User: The target is the N-terminal domain of the Holliday junction DNA helicase RuvA from Leptospira.

Target sequence: MISGLKGILRKLEVGFVHIETGGITYEVTISFKTYLELKNLPLLKEVQLQIFHSINERGQKLFGFLTEQDKEFFKVMKGLQGIGELTALKILSFFSAEDLYRIVQSGEVKELEKIPKVKGKTSEKIFLR

Starting binder: QRFRFLRIVREEADELRRRHPGDPEILALADRMEEQAEEIAERIKDDPEKQRQANENIEKLRRAYRRGQLGFGAVLAIFVVANVIA

Predicted starting complex, target first:
Amino acid sequence: MISGLKGILRKLEVGFVHIETGGITYEVTISFKTYLELKNLPLLKEVQLQIFHSINERGQKLFGFLTEQDKEFFKVMKGLQGIGELTALKILSFFSAEDLYRIVQSGEVKELEKIPKVKGKTSEKIFLR
Amino acid sequence: QRFRFLRIVREEADELRRRHPGDPEILALADRMEEQAEEIAERIKDDPEKQRQANENIEKLRRAYRRGQLGFGAVLAIFVVANVIA
Repeated sequence: MISGLKGILRKLEVGFVHIETGGITYEVTISFKTYLELKNLPLLKEVQLQIFHSINERGQKLFGFLTEQDKEFFKVMKGLQGIGELTALKILSFFSAEDLYRIVQSGEVKELEKIPKVKGKTSEKIFLR
Repeated sequence: QRFRFLRIVREEADELRRRHPGDPEILALADRMEEQAEEIAERIKDDPEKQRQANENIEKLRRAYRRGQLGFGAVLAIFVVANVIA
């Protein structure tokens, strides 16, 4: 199980990043918020991500996070009824774990409405909806 | 039982108060947790599917809390977000 990657930023796109370490290049799925943070870095810069290694019968996927708190929120959210991996990433595209703590503690729950609501069924659950 | 999540939230809030009786931030968190659970219960009172989801989700979150994966504030935040989005 891969729980972290530290390496060279080889490629950055909306939705994924390529990190090279030890002669191996890994494709890591990321939130849009993480993309925006990494976009500010020059290519070939060293980066470090917390990794959730998703393994199922369809294959394997690496999900990357800037903080361990975001990774833990993702792991728990994706296990809930009605929330999958893409929906959990969508939530983290608008709010870090710290933001969610603050909103609940302050009672400003209306800020959660900034997350675009899902209007269709399965294929319409994307980051930016 | 359609309000099982509300009972679970109340039980955990009371336990949190017992363990931290002199901590005003934790007492306020326990109060807000119950308030949020009560608001959710009222909002979904006529939606059996969302009631079932809330009950299953709070049980999963309680297990994560008991295993030490999450603090109590994190559990509440995730429960609220799950019910806002779903």

All structures and binding effects here are computed predictions, not measurements.

Sort the binder change L76→H into one of three bins: stronger binder, weaker binder, or no change.

Model: Stronger binder, by a large predicted margin. In the binder's fourth helix, L76 rests against target V104, which histidine only grazes. Elsewhere, binder Q36 gains a hydrogen bond to the backbone of V104, and binder R32 and Q69 meet target S106 and V76, respectively. The benefit may come from this wider settling of the interface. This candidate becomes the baseline.

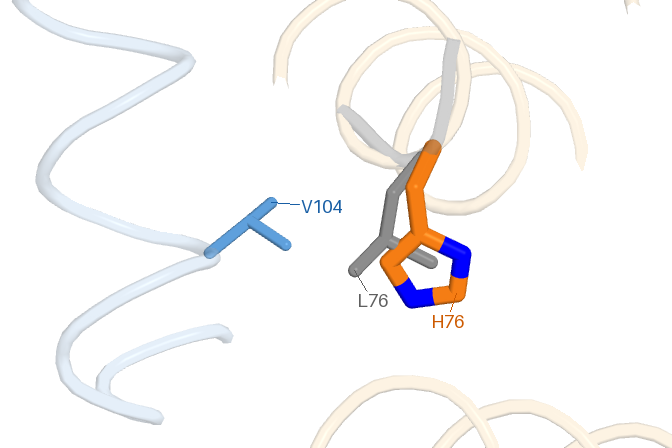
L76→H beside target V104, with the old side chain gray, the new one orange and target residues blue. The close-ups each come from a single predicted structure, whose polar contacts are dashed; the discussion ignores those that don't recur across predictions.

User: Classify the effect of I78→L on binding as increased, decreased, or unchanged.

Model: Decreased, and sharply, in the prediction. Both side chains reach from helix 4 to target F73, V76 and M77, though binder Q69 loses target V76. Since both are hydrophobic, isoleucine's particular shape probably suits this patch. I78 stays.

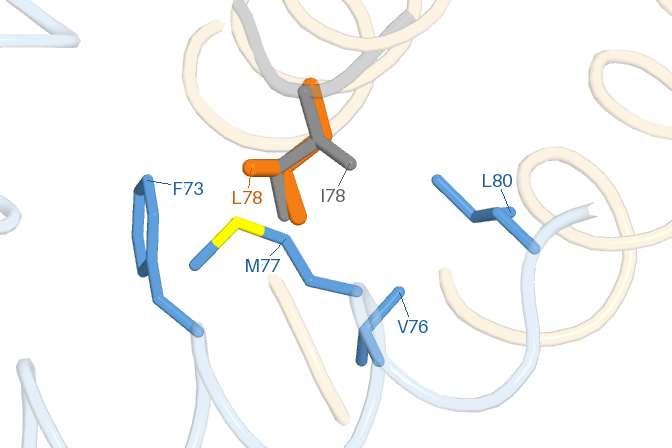
I78→L among target F73, V76, M77 and L80.

User: Give me a call on Q1→S/G71→P: keep, cut, or indifferent?

Model: Keep; predicted binding improves. Neither loop position has a lasting target contact before or after, but binder V84 gains one with target E113. Proline might stiffen the loop leading into helix 4, although the two changes cannot be separated. Both join the baseline.

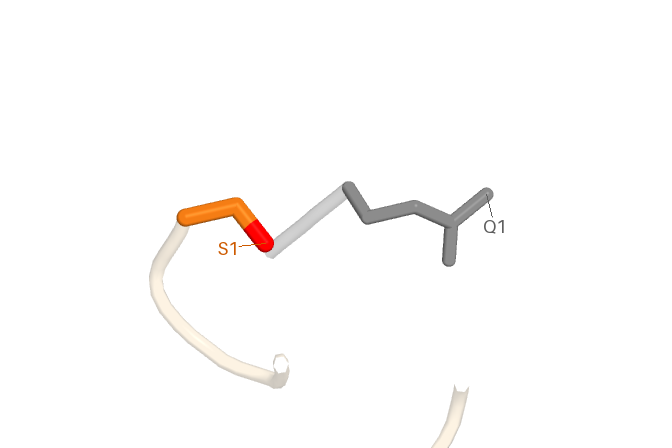
Q1→S, with the old binder overlaid on the new pose and no target residue near enough to draw.

User: Were the binder to carry N57→T/K60→N, how would it fare against the baseline?

Model: Likely far worse. In the baseline's helix 3, N57 and K60 hydrogen-bond to the backbones of target Q81 and G79, respectively, and both lie against target L80. The candidate has no reliable modelled placement, so its contacts are unknown. The replacements may fall short of that target loop. Neither is kept.

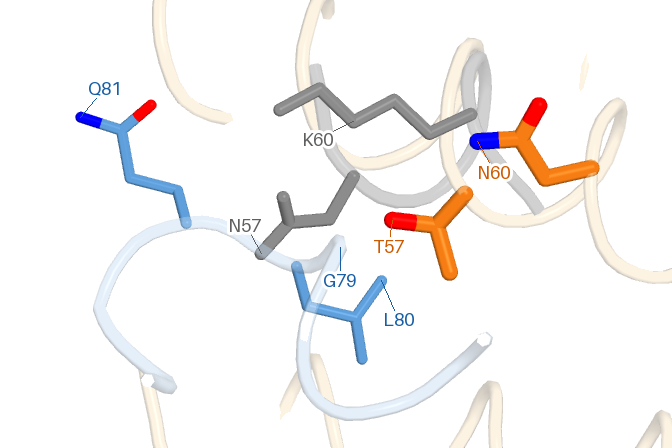
N57→T/K60→N near target G79, L80 and Q81.

User: Is binding preserved, improved, or reduced following A77→L?

Model: Greatly reduced, according to the prediction. This helix 4 position switches from target V104 to L100, while binder L29, Q69 and A74 lose target Q105, V76 and F73, respectively. Leucine's forked shape may sit awkwardly here and shift the binder. A77 stays.

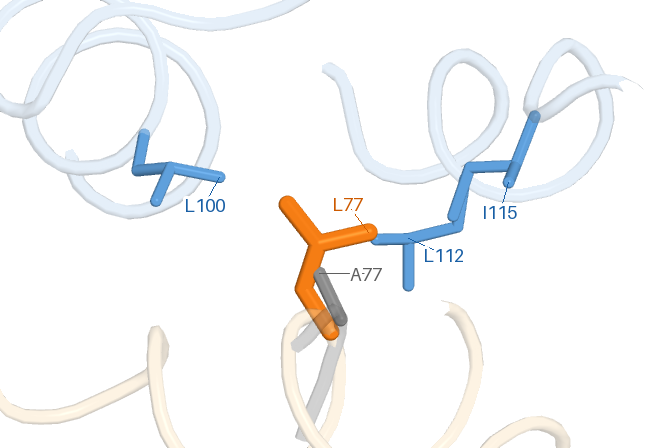
A77→L near target L100, L112 and I115, with the old binder overlaid on the new pose.

User: Which bin fits Q53→A: stronger binder, weaker binder, or no change?

Model: No change is expected. Alanine in helix 3 still touches target Q81, as glutamine does, although binder L29 loses target Q105. The amide at position 53 therefore seems dispensable. With nothing gained, the baseline keeps Q53.

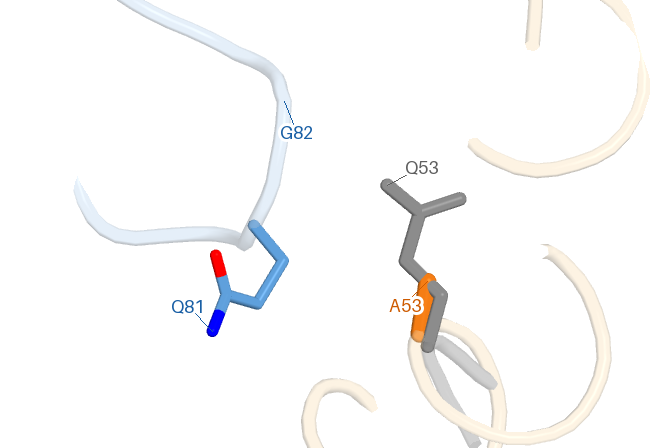
Q53→A beside target Q81 and G82.

User: Is binding increased, decreased, or unchanged with Q69→Y/H76→N?

Model: Decreased, with a large computed drop. Binder loop residue Q69 hydrogen-bonds to target E72 and leans on target V76, whereas tyrosine finds no steady partner. At binder position 76, asparagine skims target V104 just as histidine does. Binder L70 and A74 also lose target F73. A loosened loop is a plausible cause, but neither change is isolated. Both are dropped.

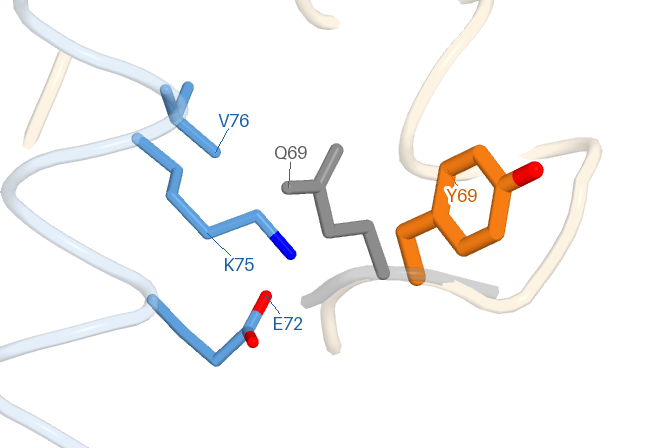
Q69→Y near target E72, K75 and V76.

User: What is the call on E56→Q/L70→R: keep, cut, or indifferent?

Model: Cut; modelled binding worsens greatly. Position 56 in helix 3 only brushes target Q81 either way. Binder loop residue L70 covers target F73 and V76, while arginine hardly reaches even target E72, and binder Q69 loses its hydrogen bond to E72. Putting a charge by a hydrophobic patch may be costly, though E56→Q could contribute.

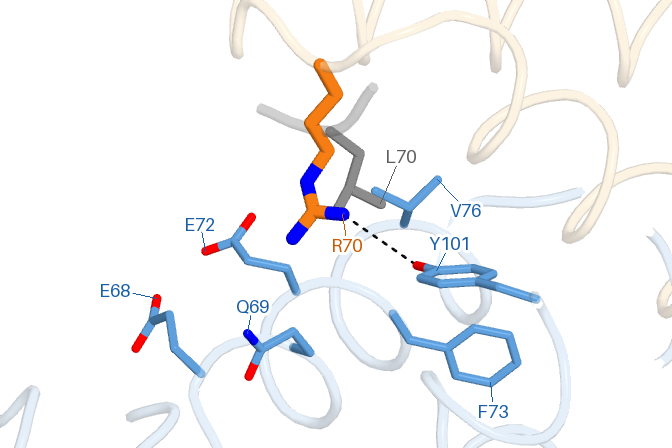
L70→R with nearby target residues including E72, F73 and V76.

User: How would a binder carrying V84→I compare with the baseline?

Model: Likely on par. Both residues, near the end of helix 4, lie against target L112 and E113. A backbone hydrogen bond to target K117 disappears without an evident net cost. The extra carbon appears tolerated but unrewarded, so V84 stays.

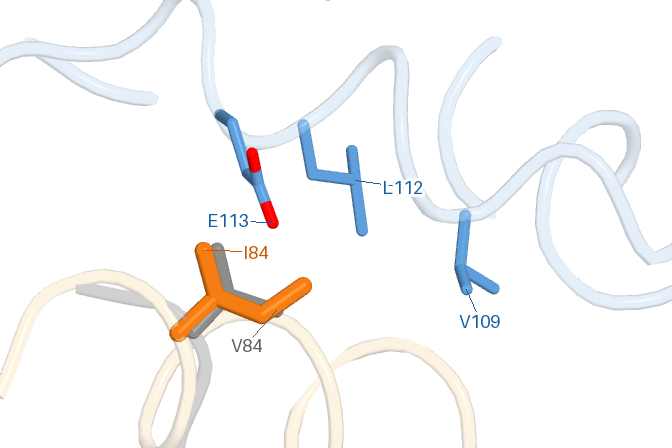
V84→I beside target V109, L112 and E113.

User: Following A77→Y, is binding preserved, improved, or reduced?

Model: Preserved, in the prediction. Alanine touches target V104, and tyrosine extends to target F73, L100 and Y101 as well. Binder V81 and A82 gain target M77, but binder Q69 loses target E72 and V76, and binder L70 loses F73. Gains and losses may cancel. Since a flat ring is tolerated where leucine is not, size alone cannot explain this position. The baseline keeps A77.

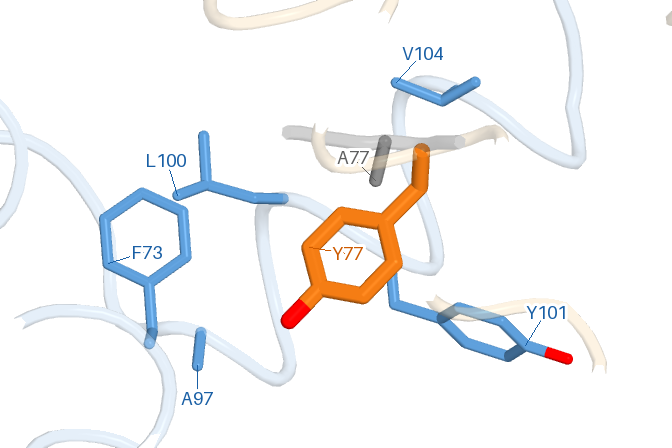
A77→Y among target F73, A97, L100, Y101 and V104.

User: Sort R52→Q/I85→M: stronger binder, weaker binder, or no change?

Model: Weaker binder, by a wide computed margin. Position 52 in helix 3 has no stable target contact either way. At the end of helix 4, I85 nestles against target I91, I115 and V118 and shares a backbone hydrogen bond with V118. Methionine retains only I91. That casts suspicion on position 85, though this pair alone cannot settle it. Neither change is kept.

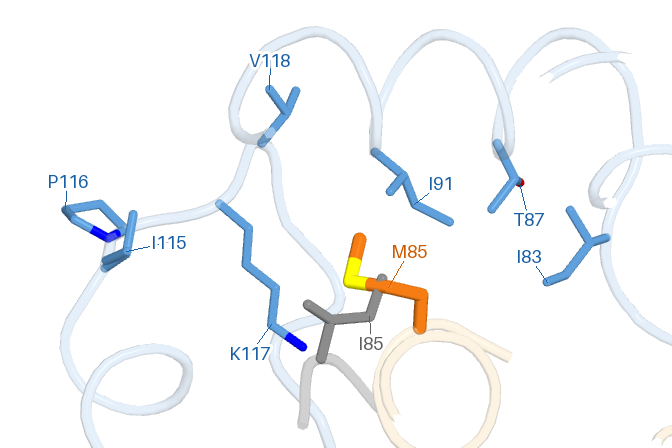
I85→M with surrounding target residues including I91, I115 and V118.

User: Classify binding after E25→R/L61→I as increased, decreased, or unchanged.

Model: Essentially unchanged, as modelled. Position 25 in helix 2 has no steady partner in either form. In helix 3, isoleucine keeps leucine's contact with target L80 and adds target V76. Binder P71, A74 and A77 gain target Y101, perhaps offset by binder Q36, Q69 and L70 losing target V109, V76 and F73, respectively. The baseline stands.

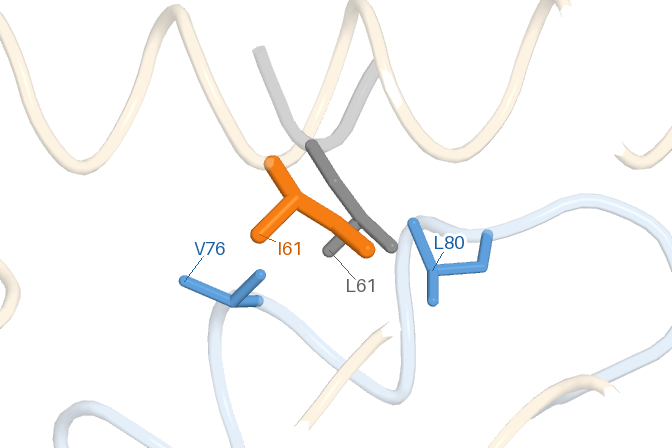
L61→I beside target V76 and L80.

User: Give me a call on I85→M alone: keep, cut, or indifferent?

Model: Cut; predicted binding worsens substantially. Methionine touches target I91 and I115 here, but again lacks isoleucine's packing and backbone hydrogen bond with target V118. Binder V84 also loses target E113. This change is thus enough for a large setback without R52→Q, possibly because the long, flexible side chain anchors the helix end poorly.

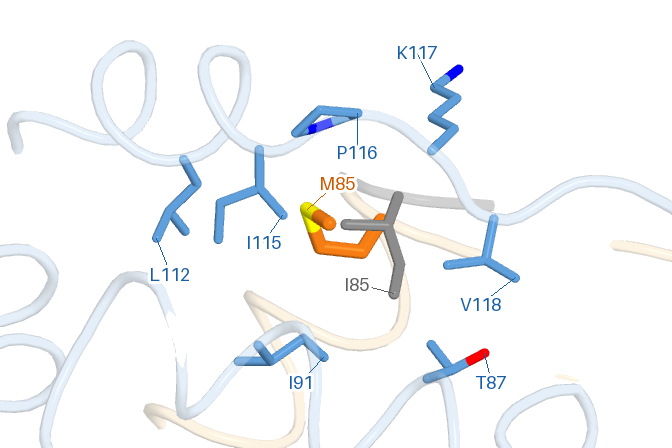
I85→M near target residues including I91, L112, I115 and V118.

User: Were the binder to carry K60→F/Q69→E, how would it fare against the baseline?

Model: Likely worse. Phenylalanine keeps the helix 3 contact with target L80 but cannot donate lysine's hydrogen bond to the backbone of target G79. In the binder's loop, glutamate loses glutamine's contacts with target E72 and V76, perhaps repelled by the negative E72. Either change could be responsible, and neither is carried forward.

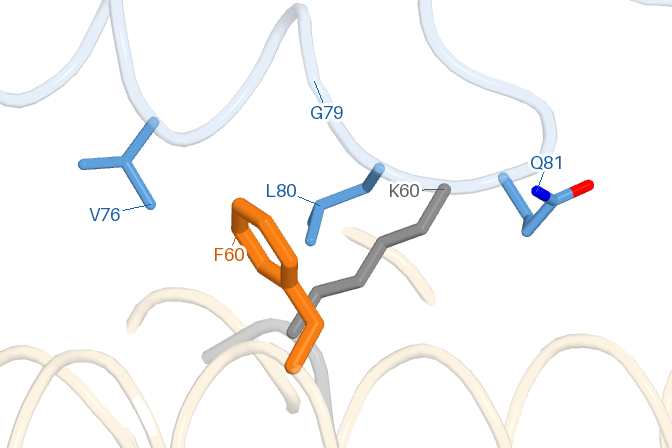
K60→F near target V76, G79, L80 and Q81.

User: Does I85→L leave binding preserved, improved, or reduced?

Model: Reduced, and the predicted loss is large. Leucine retains target I91 and I115 but, like methionine, gives up both the packing and the backbone hydrogen bond with target V118. Binder Q36 and V80 also lose target V109. Hydrophobicity seems insufficient here, and isoleucine's branch close to the backbone may be what seats the helix end. I85 stays.

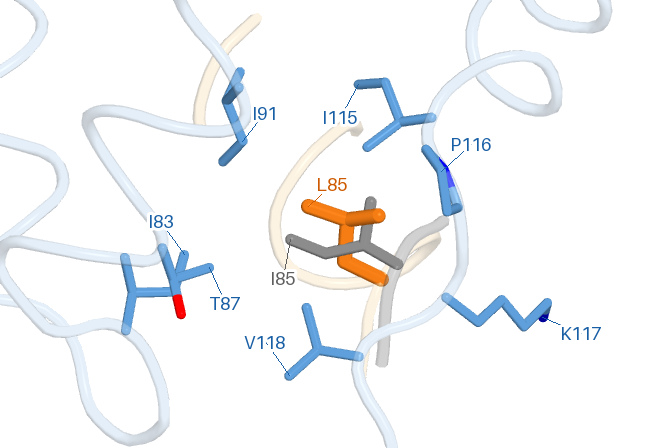
I85→L among target residues including I91, I115 and V118.

User: Where does I78→V belong: stronger binder, weaker binder, or no change?

Model: A much weaker binder is predicted. Valine still meets target F73 and M77 but no longer reaches target V76, which binder Q69 also loses. Valine keeps isoleucine's branching and leucine keeps its volume, yet both fare poorly, suggesting that this site needs the two together. I78 stays.

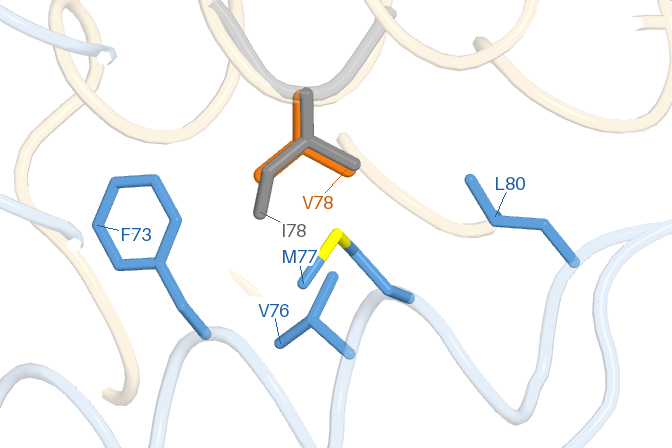
I78→V among target F73, V76, M77 and L80.

User: Classify the effect of V80→A on binding as increased, decreased, or unchanged.

Model: Decreased, steeply, in the prediction. In helix 4, V80 sits against target V104 and V109, whereas alanine merely brushes target L112. Binder E56 gains target Q81, but binder Q69 loses target V76. Trimming the side chain probably leaves hydrophobic surface uncovered, so V80 is retained.

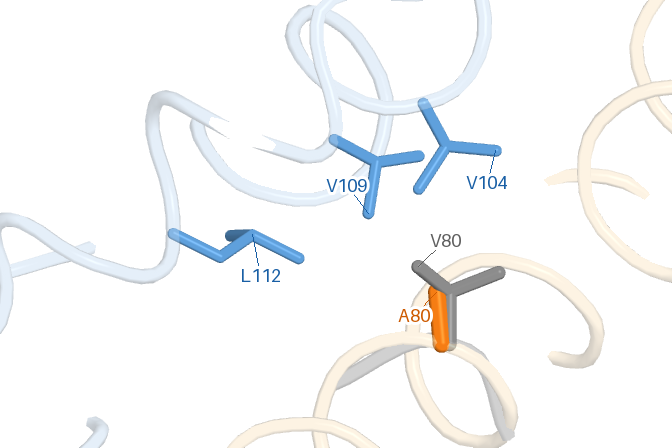
V80→A near target V104, V109 and L112.

User: Keep, cut, or indifferent on A74→I?

Model: Cut; binding is expected to worsen greatly. Early in helix 4, isoleucine keeps alanine's contact with target F73 and adds target A97, but binder L29 and Q69 lose target Q105 and V76, respectively. The added bulk may prop the surfaces apart, outweighing the new local contact.

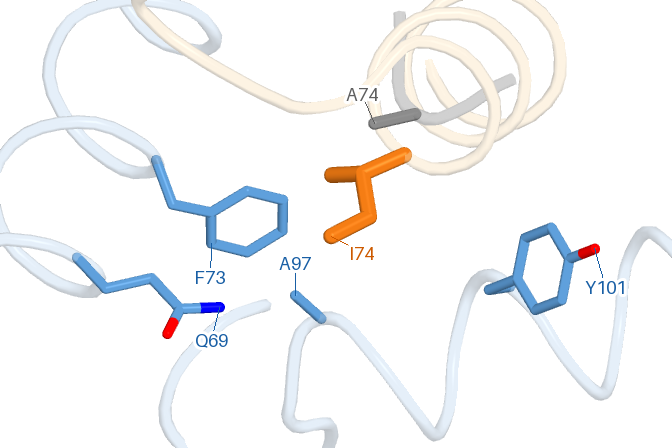
A74→I beside target Q69, F73, A97 and Y101.

User: With L29→R, how would the binder fare relative to the baseline?

Model: Likely better. In helix 2, L29 lies against target Q105, which arginine scarcely touches, so the contacts do not explain the predicted gain. A charged side chain may simply suit this polar neighbourhood better than leucine. The change joins the baseline.

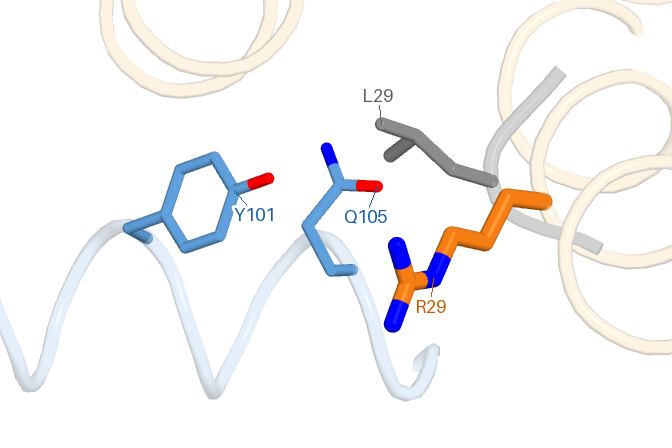
L29→R near target Y101 and Q105.

User: Which design is best overall?

Model: The one carrying Q1→S/L29→R/G71→P/L76→H. It is predicted to bind far better than the starting binder, and its interface is modelled with confidence.

Final binder: SRFRFLRIVREEADELRRRHPGDPEILARADRMEEQAEEIAERIKDDPEKQRQANENIEKLRRAYRRGQLPFGAVHAIFVVANVIA

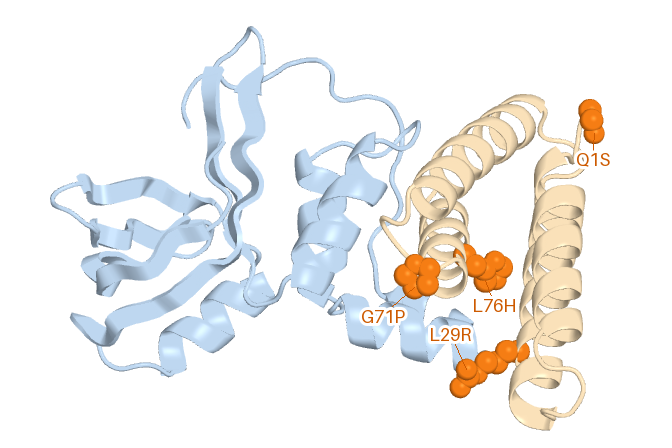
The final complex, with the target pale blue, the binder pale orange and side chains that differ from the start as orange spheres.

User: What does this target want from a binder?

Model: The predictions favor a closely fitted hydrophobic face on binder helix 4. That means isoleucine at 78 against target F73, V76 and M77, isoleucine at 85 against target I91, I115 and V118, and valine at 80 against target V104 and V109. Binder V81 and V84 complete the face, with isoleucine also tolerated at 84. Small alanine suits 74, and either alanine or tyrosine suits 77.

Around that face, the favored design has hydrogen-bonding side chains. Binder N57 and K60 reach the target backbone at Q81 and G79, binder R32 and Q36 reach it at Q105 and V104, and binder Q69 pairs with target E72. Binder L61 and L70 add hydrophobic cover. The evidence for 57, 60, 69 and 70 comes from paired changes and is less certain. Where the binder makes little direct contact, the predictions favor histidine at 76 and arginine at 29 over leucine, along with S1 and P71 as a pair.

They argue against reshaping I78 or I85 even conservatively, shrinking V80, or placing isoleucine at 74 or leucine at 77. More tentatively, they discourage a charge at 70 and giving up the hydrogen bonds at 57, 60 and 69.